# Refining a nanobody against a peptidyl-prolyl cis-trans isomerase

The surface this nanobody covers on its target, a peptidyl-prolyl cis-trans isomerase, is built from strands bearing hydrophobic and polar side chains, with a helical stretch and glycine-rich loops alongside. All structures and binding effects described here are computed predictions, not experimental findings.

Target sequence: MKVELFADVVPKTAENFRQFCTGEFRKDGVPIGYKGSTFHRVIKDFMIQGGDFVNGDGTGVASIYRGPFADENFKLRHSAPGLLSMANSGPSSNGCQFFITCSKCDWLDGKHVVFGKIIDGLLVMRKIENVPTGPNNKPKLPVVISQCGEM

Starting nanobody: QVQLVESGGGLVQAGDSLRLSCAASGRSISIFNVAWFRQAPGKEREFVAAISGDDGSTYYADSVRGRFTISKDNAKNTVNLRMNSLKSEDTAIYYCAARVGLSGRIRLTTSAFWYWGQGTQVTVSS

The predicted pose of the binder on its target:
């Protein structure tokens, strides 16, 4: 999948995602980021969720700002499938986890920060959306980000 | 928009049981973290019970553990609170609250929930 980051609208949020894609951020001298992580939660007709390279199960929090960071703004809406938005556990609890919309999710507007969109490879997202899942919406076979970076 | 409406409150005697229901509209409750809070007169709103939208895990305040049971009915789009062995201390307005489960961490504070019902009164006489 190829994504565009809305760095002009949400530069802090976009830069956090970008550095985890490139692996250029280092914690204690070790690169950390999305390479090798999974989409751990998939809900058909809603979204696919990933980016937990800390715990792999949705409980992990990390950012290039050393922890949860503020909701930068809510200028962008969940208006279509293929939008990238930050997962969180409440106000201003953004970390490393993100989701990609599989449908219009405007009921999330003002609650999750939209920061990007798919510009190529929507079919790949649709394949992930339709993988078989267990009771916790976890893919039965791992869906892994094997390679990621900046173009 | 998600709208929540509580029902099932009333006046009962100590030792009785009640079943509260939280009916959701606008969206399926199946993916939501849903909690019951209560507020007694002159007290702060306090956590009672919650059910996770991620895996269906349940959580209870110490004061109600073993007596109250929270459950989801996805077919009816409701969350229910079965309250057994009621005590006068359980007298309060009971509120249903919800937030979509887009994190594996559930926070059990009032600020963690976006949608709130209007509440239903439960009064337990001794």
């Amino acid at each position: 999948m190829k994504v565009e980051l809305f760095a002009d609208v949400v530069p802090k949020t976009a830069e956090n995602f970008r550095q985890f894609c490139t692996g250029e951020f280092r914690k204690d001298g070790v690169p950390i980021g999305y390479k090798g992580s999974t989409f751990h939660r998939v809900i058909k007709d809603f979204m696919i969720q990933g980016g937990d390279f800390v715990n792999g199960d949705g409980t992990g929090v990390a950012s290039i700002y050393r922890g949860p960071f503020a909701d930068e703004n809510f200028k962008l809406r969940h208006s279509a499938p293929g939008l990238l938005s930050m997962a969180n556990s409440g106000p201003s609890s953004n970390g490393c986890q993100f989701f990609i919309t599989c449908s219009k999710c405007d009921w999330l507007d003002g609650k999750h920060v939209v920061f990007g969109k798919i510009i190529d490879g929507l079919l790949v997202m649709r394949k992930i959306e339709n993988v078989p899942t267990g009771p916790n919406n976890k893919p039965k076979l791992p869906v892994v980000i094997s390679q990621c970076g900046e173009m | 928009q998600v709208q929540l409406v509580e029902s099932g409150g009333g006046l009962v005697q100590a030792g009785d049981s009640l079943r509260l229901s939280c009916a959701a509209s606008g969206r399926s409750i199946s993916i939501f973290n849903v909690a019951w809070f209560r507020q007694a007169p002159g007290k702060e709103r306090e956590f009672v019970a919650a059910i996770s939208g991620d895996d269906g895990s349940t959580y209870y305040a110490d004061s109600v553990r073993g007596r109250f049971t929270i459950s989801k009915d996805n077919a009816k789009n409701t969350v229910n609170l079965r309250m057994n062995s009621l005590k006068s201390e359980d007298t309060a307005i009971y509120y249903c609250a919800a937030r979509v489960g887009l994190s594996g961490r559930i926070r059990l504070t009032t600020s963690a929930f976006w949608y709130w019902g209007q509440g239903t009164q439960v009064t337990v006489s001794s």

Numbering runs sequentially along each chain and follows no antibody scheme. Each candidate is made from the incumbent, the best design so far, and compared with it.

## 1. L102V and Y115T

The first candidate shortens two CDR3 side chains, Leu102 and Tyr115. The starting design has no reliable pose, so their contacts are unknown.

This variant is predicted to engage the target less strongly than the incumbent and is dropped. It cannot be placed reliably either, leaving the loss unexplained.

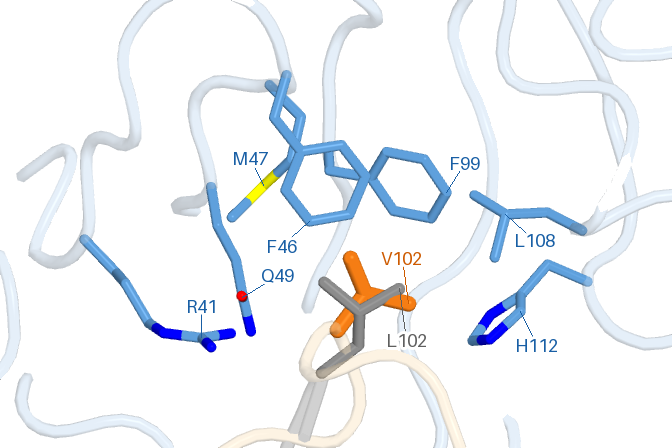
L102V near target Phe46, Met47 and Phe99, with the old side chain gray, the new one orange and target residues blue. In every panel, a dashed line is a polar contact in that particular model; some don't hold up in repeat predictions, and the text doesn't count them.

## 2. W114D

This edit replaces bulky Trp114 in CDR3, whose contacts are likewise unknown, with a small, acidic aspartate.

Should the binder carry W114D, its predicted affinity rises, so this candidate becomes the incumbent. A pose now emerges in which Asp114 rests against target Lys111. A negative charge plausibly suits that lysine, although no salt bridge is modelled.

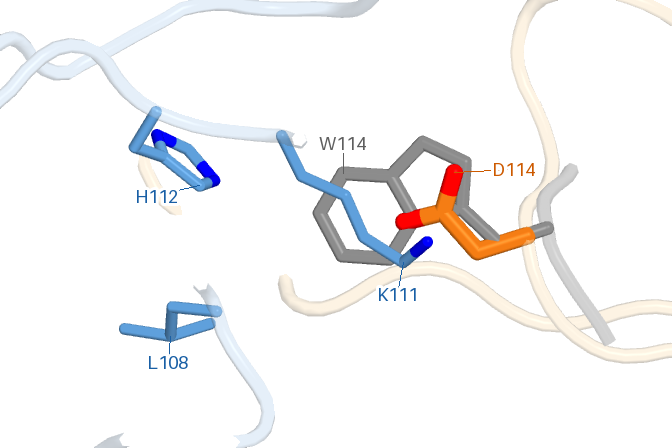
W114D beside target Leu108, Lys111 and His112.

## 3. I31L

Ile31 in CDR1 lies against target Phe46. Leucine keeps its size but moves the branch point.

Carrying I31L, the binder is about unchanged in modelled binding, and the incumbent stays. Leu31 touches target Ile43 as well as Phe46, suggesting that either isomer suits this hydrophobic patch.

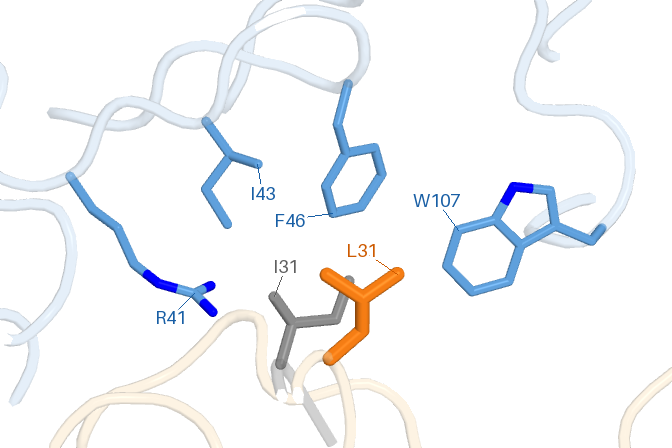
I31L near target Ile43, Phe46 and Trp107.

## 4. I31L and S103H

I31L returns alongside an edit in CDR3. In the incumbent, Ile31 touches target Phe46 and Ser103 touches target Ser89.

The predicted grip tightens greatly, and both edits are carried forward. Leu31 meets target Ile43. His103 hydrogen-bonds to target Gln97 and the backbone of Gly58 and Gly60, while nestling against Thr59, Asn88 and Ser89. Since I31L alone changes little, histidine probably supplies the gain, its polar ring spanning loops that serine is too short to bridge.

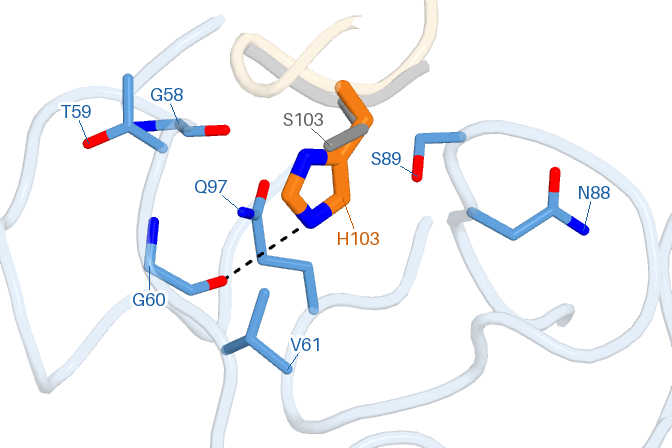
S103H among target Gly58, Gly60, Ser89 and Gln97.

## 5. H103Q

Glutamine, also polar but more flexible, replaces the binder's His103, which bonds to target Gly58, Gly60 and Gln97.

H103Q sharply weakens predicted binding and is rejected. No dependable pose remains. Hydrogen-bonding groups alone seem insufficient here, and the ring's shape and rigidity may matter too.

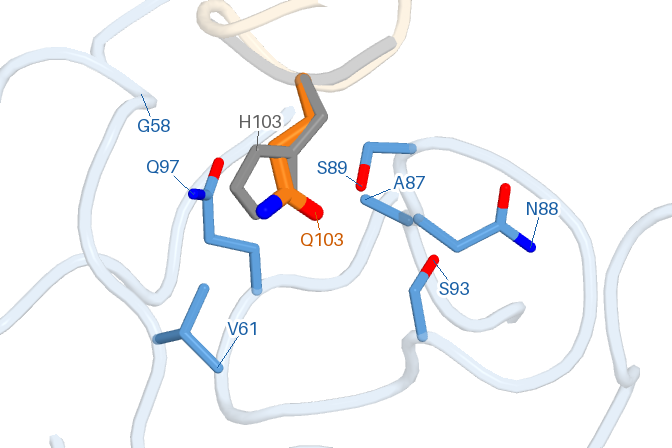
H103Q near target Gly58, Asn88 and Gln97.

## 6. R99K and S111E

In CDR3, Arg99 hydrogen-bonds to target Asn88 and the Lys111 backbone and touches Gly90. The binder's Ser111 only grazes target Pro91.

The variant is expected to engage the target about as strongly as the incumbent, which stays. Lys99 bonds to target Asn88 and His112, and Glu111 remains peripheral. Binder Leu31 gains contact with target Trp107, while binder Gly53 loses its backbone bond to target Arg41. These exchanges may roughly cancel.

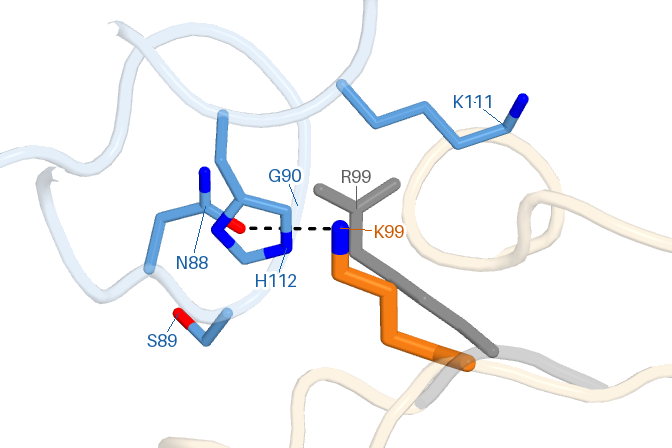
R99K beside target Asn88, Lys111 and His112.

## 7. I29L and H103S

Ile29 in CDR1 has no lasting target contact. His103, which bridges the target loops around Gly58 and Asn88, reverts to serine.

With these edits, computed affinity falls steeply, and neither is kept. Leu29 still finds no steady partner. Ser103 touches target Asn88 and Ser89 but lacks histidine's hydrogen bonds, the likelier cause of the loss.

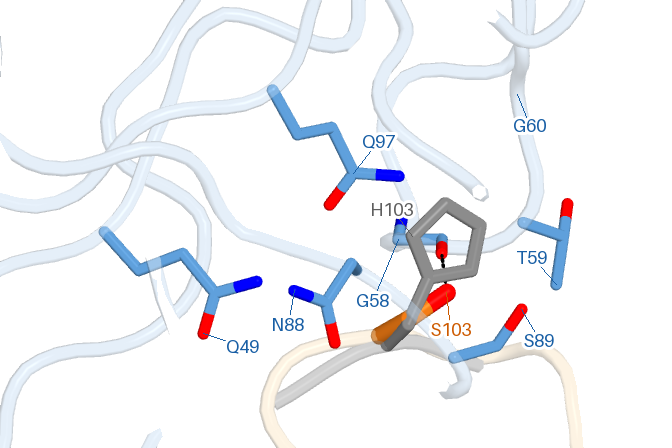
H103S among target Gly58, Asn88, Ser89 and Gln97.

## 8. G53S and G101D

Gly53 in CDR2 and Gly101 in CDR3 both hydrogen-bond through their backbones to target Arg41. Each now receives a side chain.

Carrying both edits, the binder is severely impaired in predicted binding, so the incumbent stands. The pose becomes uncertain. Aspartate might seem a natural partner for arginine, but either edit could disturb the backbone's approach to it.

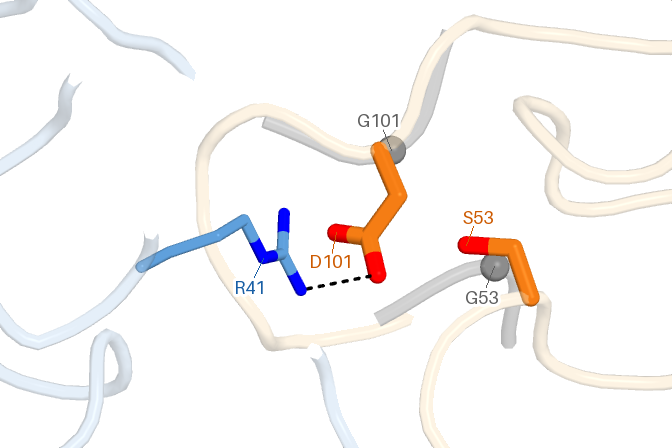
G101D and G53S around target Arg41.

## 9. D55S

Asp55 in CDR2 just brushes target Asn136. Serine removes its charge.

The modelled grip neither tightens nor loosens appreciably, and the edit is left behind. Ser55 brushes the same residue, while binder Asp54 gains packing against target Arg41 and binder Gly53 loses its bond there. The charge at this fringe position appears dispensable.

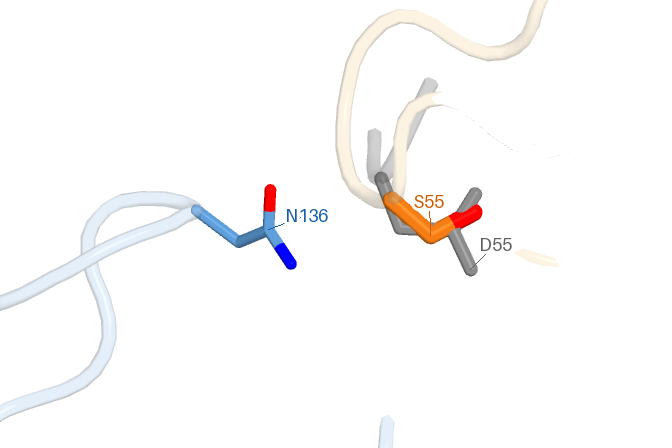
D55S beside target Asn136.

## 10. V100L, L102W and R105L

All three edits fall in CDR3. Val100 sits against target Phe46, Trp107 and Leu108. Leu102 fits among target Phe46, Met47, Phe99 and His112, its backbone bonded to Gln49. Arg105 skims the target loops around Thr59 and Ser89.

Together the edits greatly weaken predicted binding and are discarded. No trustworthy pose results. Tryptophan may overfill the pocket that holds leucine, though the other edits could contribute.

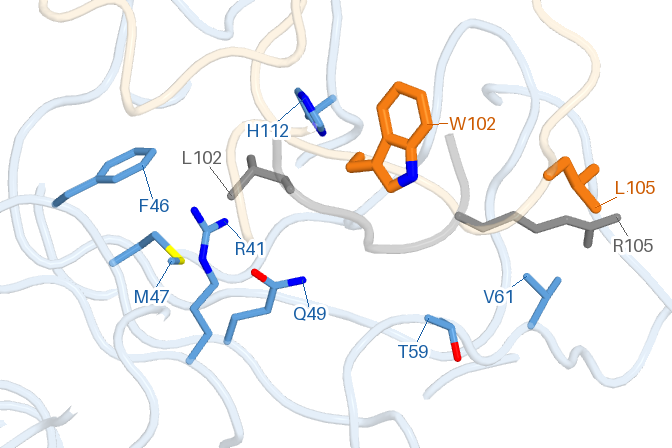
L102W and R105L, laid onto the earlier design's pose, near target Phe46, Met47, Thr59 and Val61.

## 11. R99T and V100M

Threonine shortens binder Arg99, which bonds to target Asn88 and Lys111. Methionine lengthens binder Val100, which adjoins target Phe46, Trp107 and Leu108.

This variant is computed to engage the target far less strongly than the incumbent and is set aside. Its contacts cannot be assigned. Threonine may fall short of the polar partners, or methionine may crowd the hydrophobic ones.

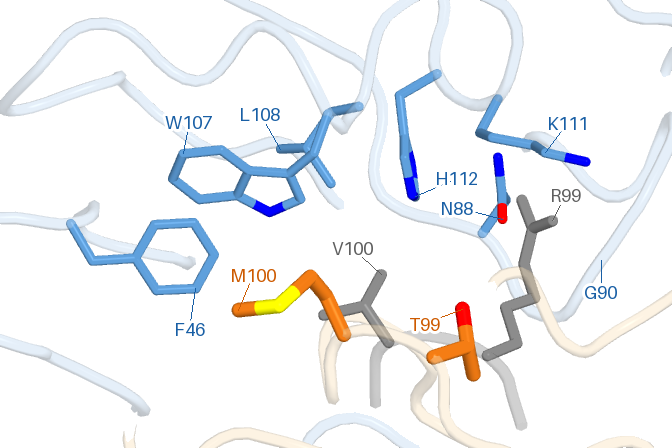
V100M and R99T near target Phe46, Asn88 and Trp107.

## 12. R27P, G104V and R105P

Arg27 in CDR1 leans on target Trp107. In CDR3, Gly104 bonds backbone to backbone with target Gly58, and Arg105 lightly touches the same loop.

Should the binder carry these edits, its expected affinity drops steeply, so the incumbent remains. The candidate has no clear placement. Proline and valine restrict backbone geometry and may distort the binder's loops, but no single edit can be blamed.

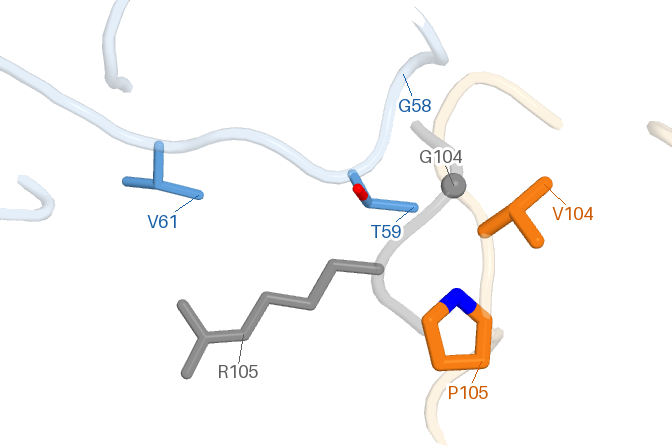
G104V and R105P beside target Gly58, Thr59 and Val61.

## 13. F32P, R99F and G101D

Phe32 in CDR1 contacts target Trp107. The binder's Arg99 bonds to target Asn88 and Lys111, and its Gly101 backbone to target Arg41.

With this trio, the binder is heavily impaired in modelled binding, and nothing is retained. Without a settled pose, the explanation is tentative: proline removes an aromatic surface, phenylalanine cannot make arginine's side-chain hydrogen bonds, and G101D also features in an earlier large loss.

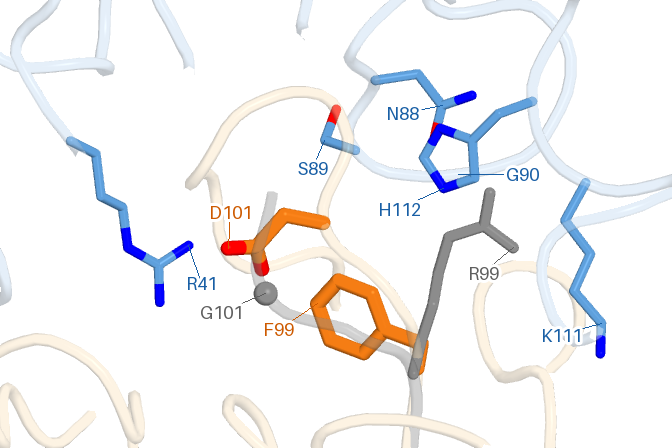
R99F and G101D, overlaid on the earlier design's pose, near target Arg41, Asn88 and Lys111.

## 14. F32Y, R99Y and V100I

Binder Phe32 and Val100, both touching target Trp107, grow slightly. Arg99, the partner of target Asn88 and Lys111, becomes tyrosine.

The predicted grip loosens greatly, and the candidate is dropped. Its pose is unresolved. Every candidate lacking a positive side chain at binder position 99 has fared badly, which suggests a preference, although other edits accompany each one.

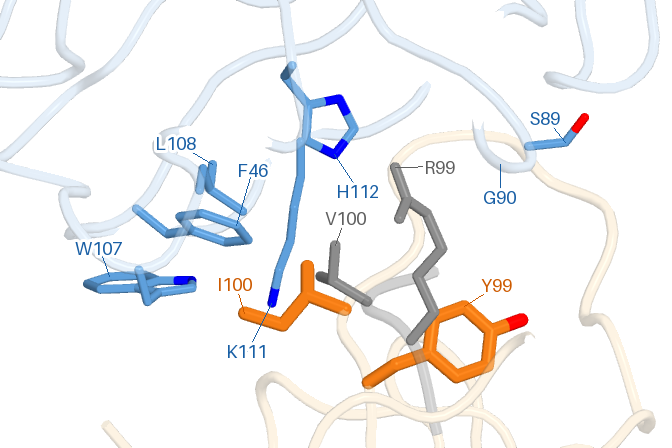
V100I and R99Y near target Phe46, Trp107 and Lys111.

## 15. S52T, R99K and G101K

Ser52 in CDR2 has no persistent target contact. Binder Arg99 bonds to target Asn88 and Lys111, while binder Gly101 offers target Arg41 only its backbone.

The combination improves predicted binding and becomes the incumbent. Thr52 makes no steady contact, and Lys99 bonds to target Asn88 and His112. Lys101 keeps the backbone bond and also lies against target Arg41. In CDR2, Gly53 loses its bond to that arginine, but Asp54 now touches target Asn136 and hydrogen-bonds to Asn137.

Lysine's long hydrocarbon stem may provide useful packing at position 101 despite the like charges. The new CDR2 contacts could also help, and no candidate isolates any of these edits.

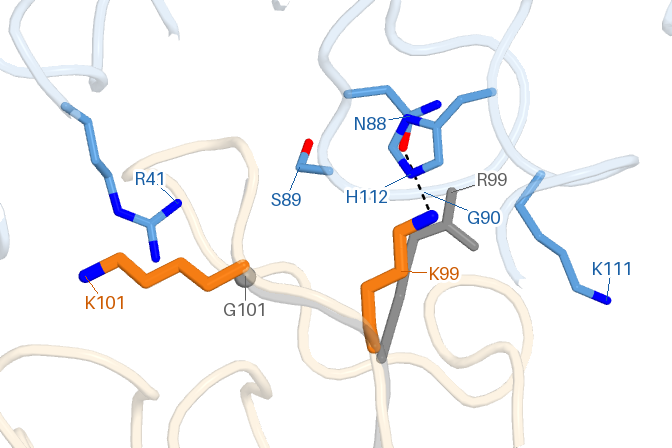
R99K and G101K near target Arg41, Asn88 and His112.

## 16. D54T, L102F and A112I

Binder Asp54 forms a salt bridge with target Arg41 besides meeting Asn136 and Asn137. In CDR3, Leu102 fills the target pocket around Phe46 and Phe99, and Ala112 grazes target Ser89, Gly90 and Pro91.

The variant is predicted to engage the target much less strongly than the incumbent and is rejected. It yields no reliable pose. Losing the salt bridge and forcing a rigid ring into the pocket are both plausible causes.

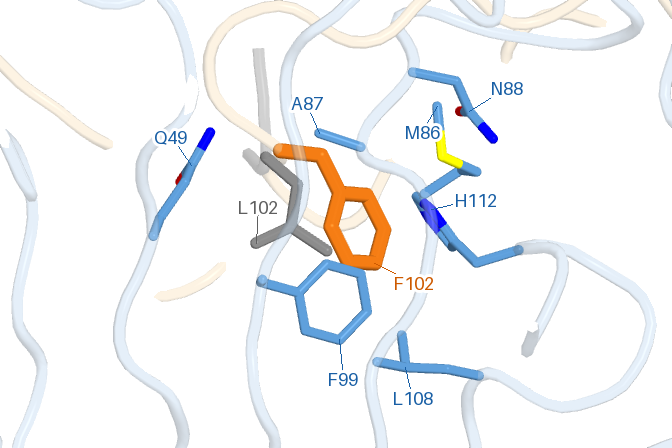
L102F, laid onto the earlier design's pose, among target Gln49, Ala87, Phe99 and His112.

## The resulting design

The best design is candidate 15, which carries I31L, S52T, R99K, G101K, S103H and W114D. Its predicted binding is far better than that of the start, and its interface is modelled with moderate confidence.

Final sequence: QVQLVESGGGLVQAGDSLRLSCAASGRSISLFNVAWFRQAPGKEREFVAAITGDDGSTYYADSVRGRFTISKDNAKNTVNLRMNSLKSEDTAIYYCAAKVKLHGRIRLTTSAFDYWGQGTQVTVSS

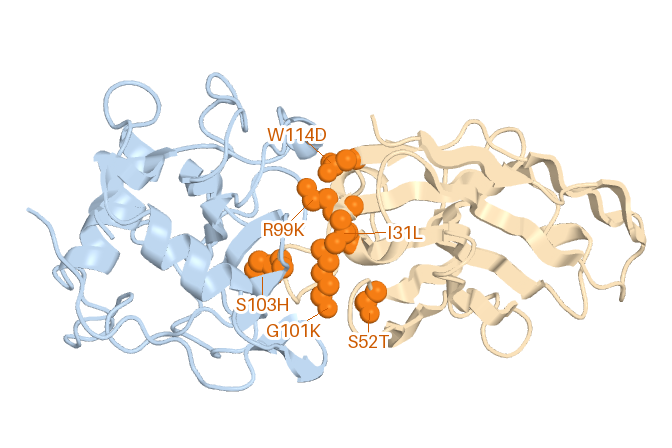
The whole final complex, with the target pale blue, the binder pale orange and side chains that differ from the start as orange spheres.

## What this target wants from a binder

The predictions favor an interface centred on CDR3. The clearest preference is histidine at binder position 103, bonding to target Gln97 and the Gly58 backbone. Aspartate at 114, beside target Lys111, is also favored over tryptophan.

Other preferences rest on contacts and combined edits. Compact hydrophobic side chains, Val100 and Leu102, suit the region around target Phe46. Binder position 99 appears to need a long, positive hydrogen-bond donor, and 101 accepts lysine. Gly104 lets the binder's backbone pair with the target's. Outside CDR3, Arg27, Leu31 and Phe32 cover target Trp107, while Asp54 complements target Arg41.

The predictions argue against glutamine or serine at binder position 103. More tentatively, they disfavor aromatics at 99 or 102, larger residues at 100, aspartate at 101, loss of the acid at 54, and proline in the contacting loops.